The target was an IS110 family transposase from Actinomycetes, possibly a single domain of it: MTSMTVGPTEQVVSRQIIIGVDTHKYAHVAVALDHLGARIAAQHVAANREGYAQLEAWAASLAGNGRVLAYGVEGTGSYGVGLASFLRRAGHRVIEVNRGDRRSRRSNGKSDTLDAEAAARAVLGIARRSRSQPTGPLR

The starting binder was a nanobody, numbered here sequentially along its chain: EVQLVESGGGLVQAGGSLRLFCAASGFTFSDYSMAWLRQAPGKRREWVALISTYDFTQYADSVKDRFTISRDNAKNTVSLQMNSLKPEDTAIYFCARYLGGRFDLWGQGTQVTVSS

The site combined a helical face of the target, from Arg49 to Ser61, with the loop from Gly64 to Val68 and a second patch from Arg89 to His92. The nanobody's CDR2 lay along the helical face, its CDR3 reached Val68, Ala90 and His92 through backbone hydrogen bonds, and its framework met Val12, Ser61 and Asn65. Each round altered the best design so far, called the incumbent. All structures and changes in binding were computed, and none was checked by experiment.

## Round 1: Tyr32, Gly100 and Gly101

Following Tyr32Thr, Gly100His and Gly101Lys, the complex was predicted to be far less stable, and the variant could not be placed reliably. In CDR1, Tyr32 had rested against target Pro137. The two CDR3 glycines had bonded through their backbones, Gly100 to target Ala90 and Gly101 to Val68 and His92. Such a close approach may leave little room for side chains, although no substitution was tested separately.

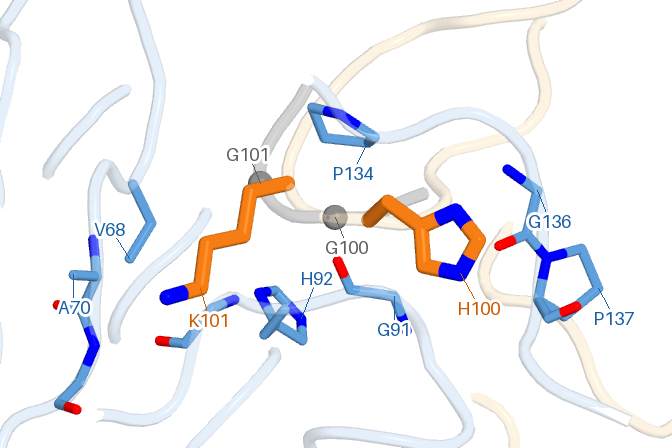
Gly100His and Gly101Lys overlaid on the earlier pose near target Val68, Gly91 and His92, with old side chains gray, new ones orange and target residues blue. Here and below, any dashes link polar atoms that lie close in one sampled model; the discussion ignores those that don't recur across predictions.

## Round 2: Ser52, Gln58 and Phe103

The Ser52Tyr, Gln58Lys and Phe103Leu variant, set against the incumbent, was a much weaker predicted binder, with no dependable binding geometry. In CDR2, Ser52 had sat against target Ala53, while Gln58 had covered Ala57 and hydrogen-bonded to Ser61. Phe103 in CDR3 had only grazed target Gly64. Crowding by the tyrosine or a poorly accommodated lysine charge could each have contributed.

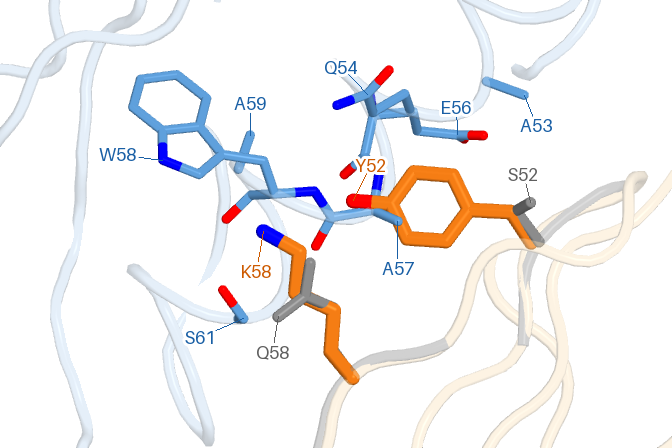
Ser52Tyr and Gln58Lys overlaid on the earlier pose beside target Ala53, Ala57 and Ser61.

## Round 3: Leu99

Leu99Phe was modeled next, and it appeared to enhance binding. This CDR3 leucine had leaned on target Pro137, whereas the phenylalanine lay against Ala90 and Gly91. Those small residues leave the backbone accessible, and a flat ring probably suited that surface. The variant became the incumbent.

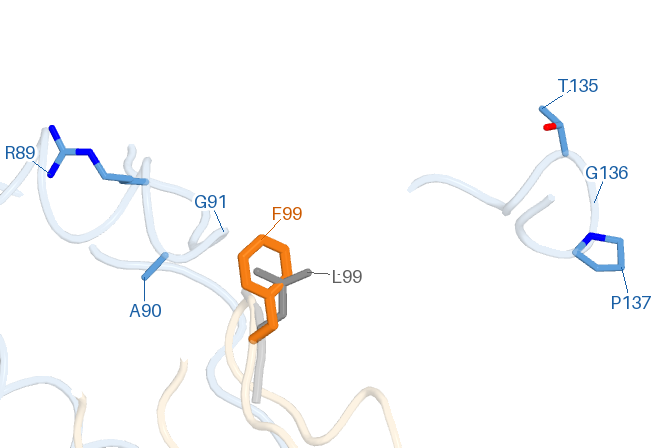
Leu99Phe among target Ala90, Gly91 and Pro137.

## Round 4: Tyr54

After Tyr54Phe, the computed stability of the complex was about the same. Both rings contacted target Arg49, Glu50 and Ala53 from CDR2. The tyrosine's hydrogen bond to Arg49, seen in the starting design, was already absent in the incumbent, so the hydroxyl seemed dispensable. Tyr54 stayed.

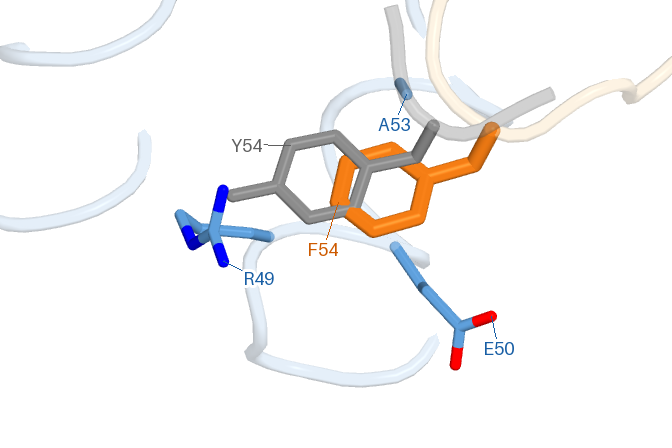
Tyr54Phe beside target Arg49, Glu50 and Ala53.

## Round 5: Tyr54

The Tyr54Asp variant was predicted to bind more weakly than the incumbent. Aspartate formed a salt bridge with target Arg49 but gave up the ring's packing against Arg49, Glu50 and Ala53. Framework Glu46 also lost contact with target Val12. An ion pair, particularly one near the acidic Glu50, apparently could not repay the lost surface, and the substitution was dropped.

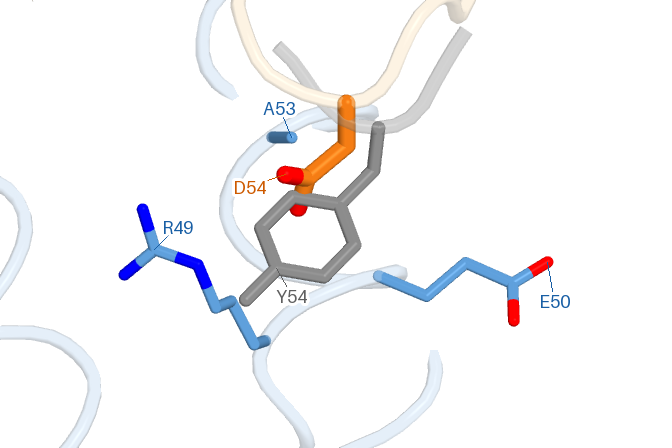
Tyr54Asp with target Arg49, Glu50 and Ala53.

## Round 6: Tyr54, Tyr98 and Arg102

Modeled together, Tyr54Ser, Tyr98Pro and Arg102Lys appeared to impair binding severely, leaving no trustworthy pose. Two rings went at once: Tyr54 from the helical face, and Tyr98 of CDR3, which had spanned target Glu56, Ala60 and His92. Proline may also have distorted the loop. Lysine kept the positive charge at a position next to target Arg67.

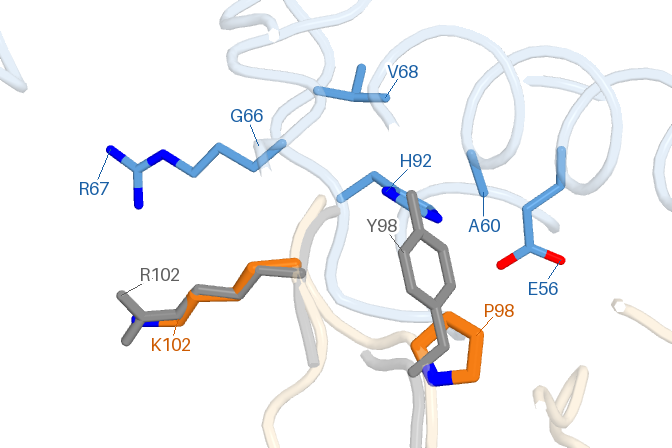
Tyr98Pro and Arg102Lys near target Glu56, Ala60, Arg67 and His92.

## Round 7: Tyr98, Phe99 and Gly100

With Tyr98Asn, Phe99Trp and Gly100Val, the predicted complex was much less stable, and its arrangement was uncertain. The substitutions removed the ring bridging target Glu56, Ala60 and His92, enlarged the ring over Ala90 and Gly91, and put a branched side chain on the backbone that bonded to Ala90. Any of these might have unsettled CDR3.

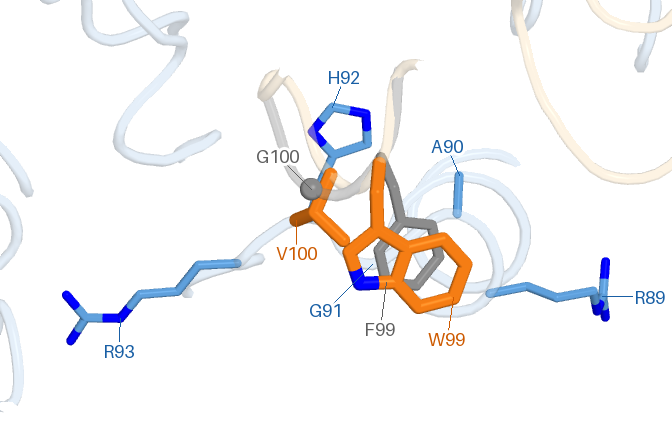
Phe99Trp and Gly100Val overlaid on the earlier pose beside target Ala90, Gly91 and His92.

## Round 8: Tyr54, Gln58 and Phe103

The Tyr54Phe, Gln58Val and Phe103Tyr variant was a stronger predicted binder than the incumbent and replaced it. Phe54 kept the same three target partners. Val58 covered target Ala57 and Ser61, as the glutamine had, whose hydrogen bond to Ser61 had by now lapsed. Tyr103 brushed target Ala60 as well as Gly64.

Since Tyr54Phe alone had been neutral, the gain probably came from one or both of the other substitutions. Valine may cover that spot without the cost of burying a polar amide, but the nearly unchanged contacts did not settle the matter.

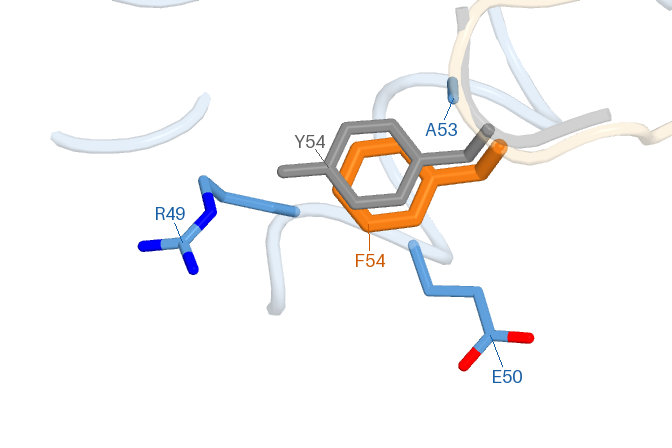
Tyr54Phe against target Arg49, Glu50 and Ala53.

## Round 9: Phe99

In the model, Phe99Tyr appeared to leave binding essentially unaffected. The incumbent's phenylalanine touched target Ala90, Gly91 and now Leu138, and tyrosine retained the first two. Their shared ring over Ala90 and Gly91 therefore seemed to be what counted. Phe99 was kept.

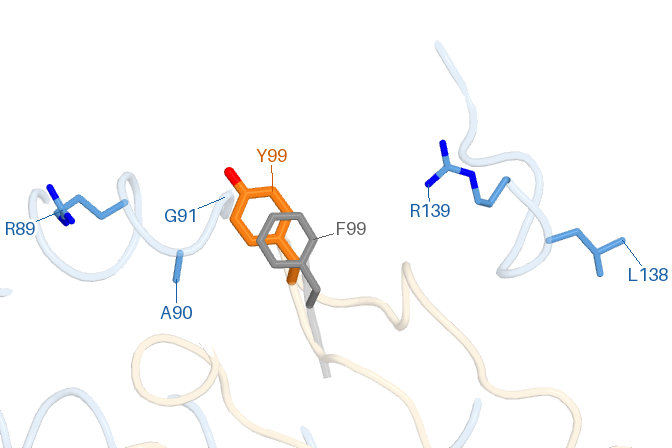
Phe99Tyr near target Ala90, Gly91 and Leu138.

## Round 10: Gly100

Following Gly100Phe, the complex was computed to be far less stable. The backbone hydrogen bond to target Ala90 disappeared, and the new ring met Gln133 instead. Binder Phe54 and Phe56 lost target Glu50 while gaining Phe86 and Ala57, respectively, and Tyr98 lost Glu56. This single substitution suggested that bulk at position 100 disturbed the fit well beyond CDR3.

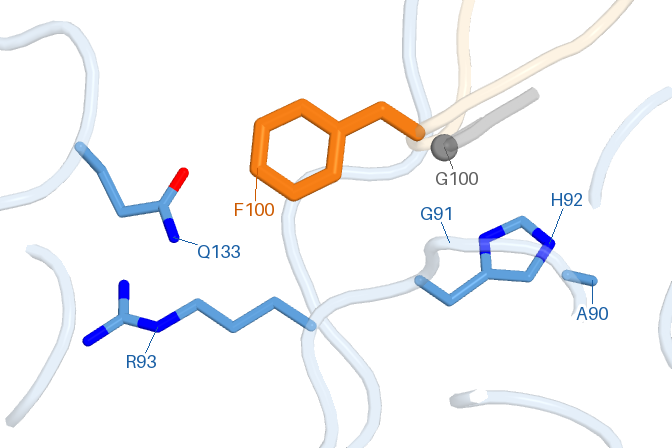
Gly100Phe near target Ala90, His92 and Gln133.

## Round 11: Thr53

The Thr53Tyr variant, compared with the incumbent, was expected to bind much more weakly. The CDR2 threonine had scarcely reached target Ala53. Tyrosine contacted target Phe86, Arg89 and Ala90 and hydrogen-bonded to the Phe86 backbone, but the nanobody shifted. Its Trp47 left target Ser61 and Gly64 for Ala57, and its Leu50 lost Ala57. The new contacts apparently came at the expense of a better overall fit.

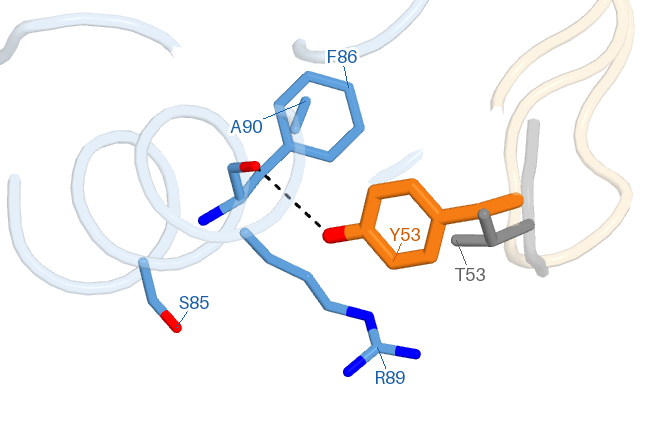
Thr53Tyr near target Phe86, Arg89 and Ala90, with the old binder overlaid on the new pose.

## Round 12: Phe56, Val58 and Tyr103

Phe56Gln, Val58Leu and Tyr103Arg, modeled as a set, appeared to impair binding. In CDR2, Phe56 had covered target Glu50, Ala53 and Gln54. Glutamine packed only against Gln54, while bonding to the backbones of Glu50 and Gln54. Leu58 kept the valine's partners, and Arg103 and framework Trp47 gained hydrogen bonds to target Gly64 and Asn65, respectively. These bonds, which compete with water, may not have offset the lost nonpolar coverage. The incumbent stood.

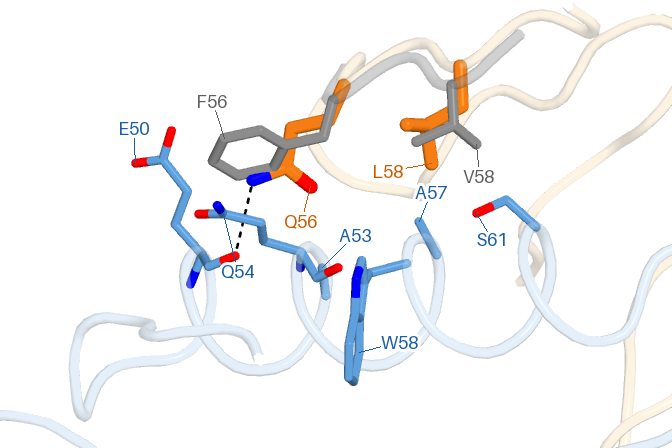
Phe56Gln and Val58Leu along target Glu50, Ala53, Gln54, Ala57 and Ser61.

## Round 13: Arg102

After Arg102Tyr, the modeled complex was about equally stable. Arginine had lain against target Arg67 despite their like charges, and tyrosine kept the contact without the charge. The repulsion was perhaps small, as arginine side chains can stack on one another. Arg102 remained.

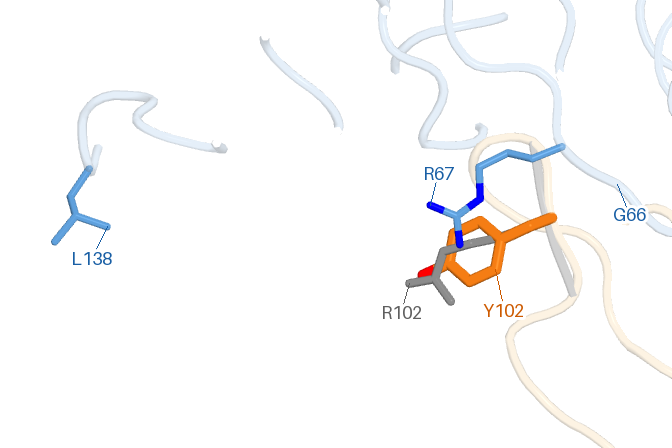
Arg102Tyr beside target Arg67.

## Round 14: Phe56

The Phe56Leu variant was predicted to be roughly equivalent to the incumbent. Leucine held target Ala53 and Gln54 and relinquished Glu50. A smaller hydrophobic side chain thus seemed sufficient here, but it offered no advantage and was not adopted.

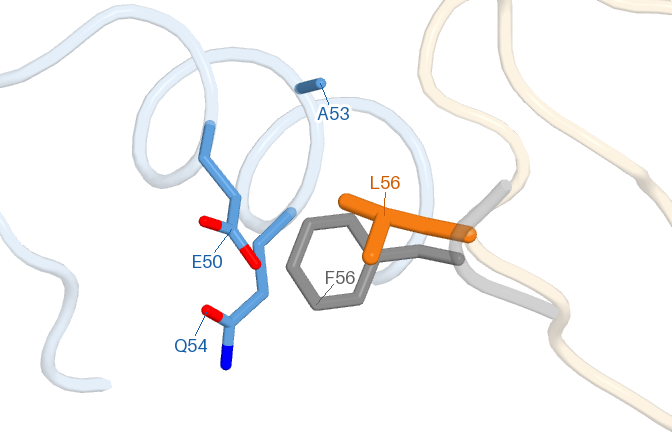
Phe56Leu beside target Glu50, Ala53 and Gln54.

## Round 15: Tyr98, Arg102 and Tyr103

When Tyr98Phe, Arg102Asn and Tyr103Met were modeled, binding appeared greatly impaired. Phe98 preserved the contacts with target Glu56, Ala60 and His92, but Asn102 hardly reached Arg67, and Met103 made no lasting contact. Binder Ser33 and Trp47 gained hydrogen bonds to target Glu56 and Asn65. Thinner packing by CDR3 or the missing Tyr98 hydroxyl may have mattered, though the contacts did not explain so large a loss.

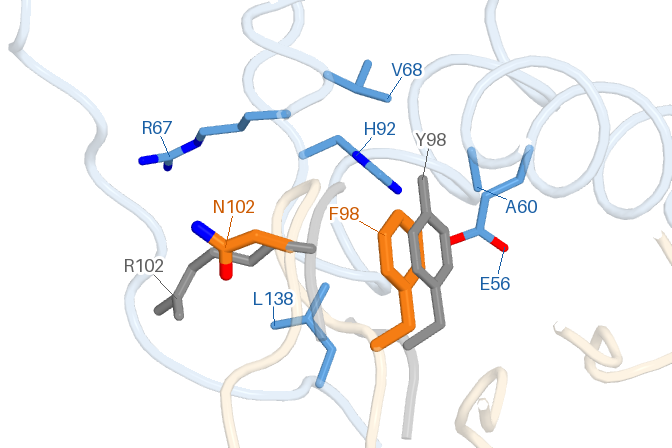
Tyr98Phe and Arg102Asn near target Glu56, Ala60, Arg67 and His92.

## Round 16: Tyr32, Tyr98 and Gly100

Following Tyr32Pro, Tyr98Ala and Gly100Asn, the predicted stability of the complex fell sharply. Neither residue at position 32 engaged the target consistently. Ala98 only skimmed target Glu56 and Ala90, and Asn100 traded the backbone bond to Ala90 for glancing contacts. The nanobody shifted, with its Trp47 leaving target Ser61 and Gly64. Losing both the ring and the glycine probably loosened the hold of CDR3.

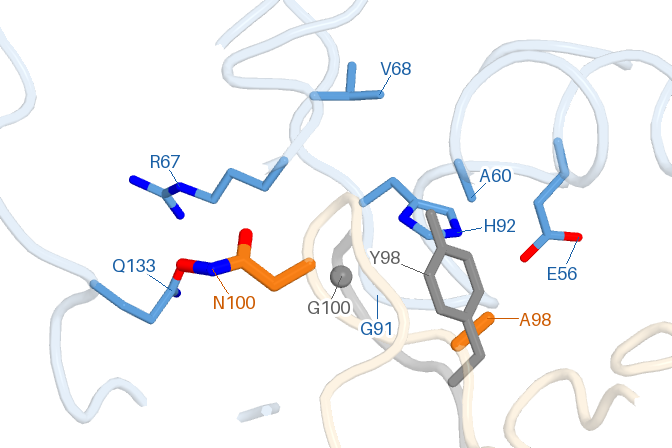
Tyr98Ala and Gly100Asn near target Glu56, Ala60, Val68 and His92.

## Round 17: Ser33, Phe54 and Phe56

The Ser33Leu, Phe54Trp and Phe56Leu variant was computed to bind about as well as the incumbent. In CDR1, Leu33 packed against target Glu56 and Ala57, where serine had just grazed Glu56. Trp54 kept target Arg49 and Glu50 and Leu56 kept Gln54, but both lost Ala53. Binder Leu50 gained target Ala60 and Ser61, while Val58 lost Ala57. Gains and losses seemed to balance, and the incumbent was retained.

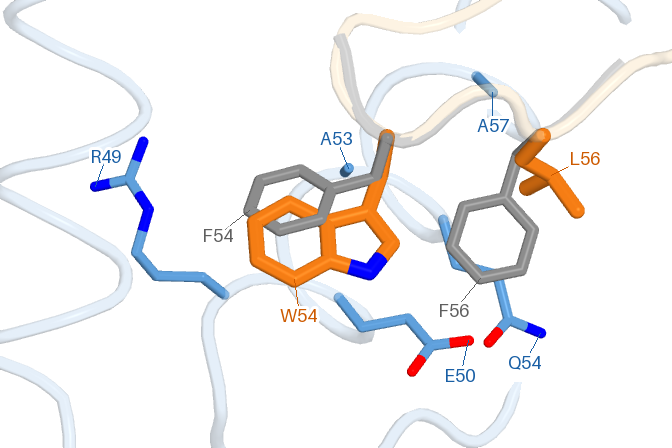
Phe54Trp and Phe56Leu along target Arg49, Glu50, Ala53 and Gln54.

## The final design and the target's preferences

The best design came from round 8 and carried Tyr54Phe, Gln58Val, Leu99Phe and Phe103Tyr. It had a confidently modeled interface and was predicted to bind better than the starting nanobody.

Its sequence was: EVQLVESGGGLVQAGGSLRLFCAASGFTFSDYSMAWLRQAPGKRREWVALISTFDFTVYADSVKDRFTISRDNAKNTVSLQMNSLKPEDTAIYFCARYFGGRYDLWGQGTQVTVSS

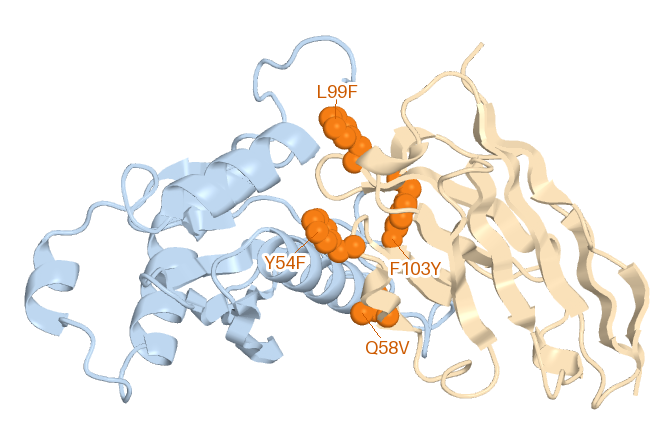
The final complex, with the target pale blue, the binder pale orange and the side chains that differ from the start as orange spheres.

Along the target's helical face, the predictions favored nonpolar coverage: an aromatic ring at binder position 54, phenylalanine or leucine at 56, and valine at 58, though valine was never tested alone. Binder Trp47 and Leu50, both unvaried, extended that coverage. In CDR3, the predictions favored phenylalanine or tyrosine at 99, over target Ala90 and Gly91, and glycine at 100. They also supported keeping Tyr98, Gly101 and Tyr103, on the weaker evidence of combined substitutions. Position 102 accepted arginine or tyrosine against target Arg67.

The models argued against a bulky side chain at 53 or 100, and against trading hydrophobic packing for a salt bridge or extra hydrogen bonds. They favored a binder that covered the helix while keeping its CDR3 backbone bonded to target Val68, Ala90 and His92.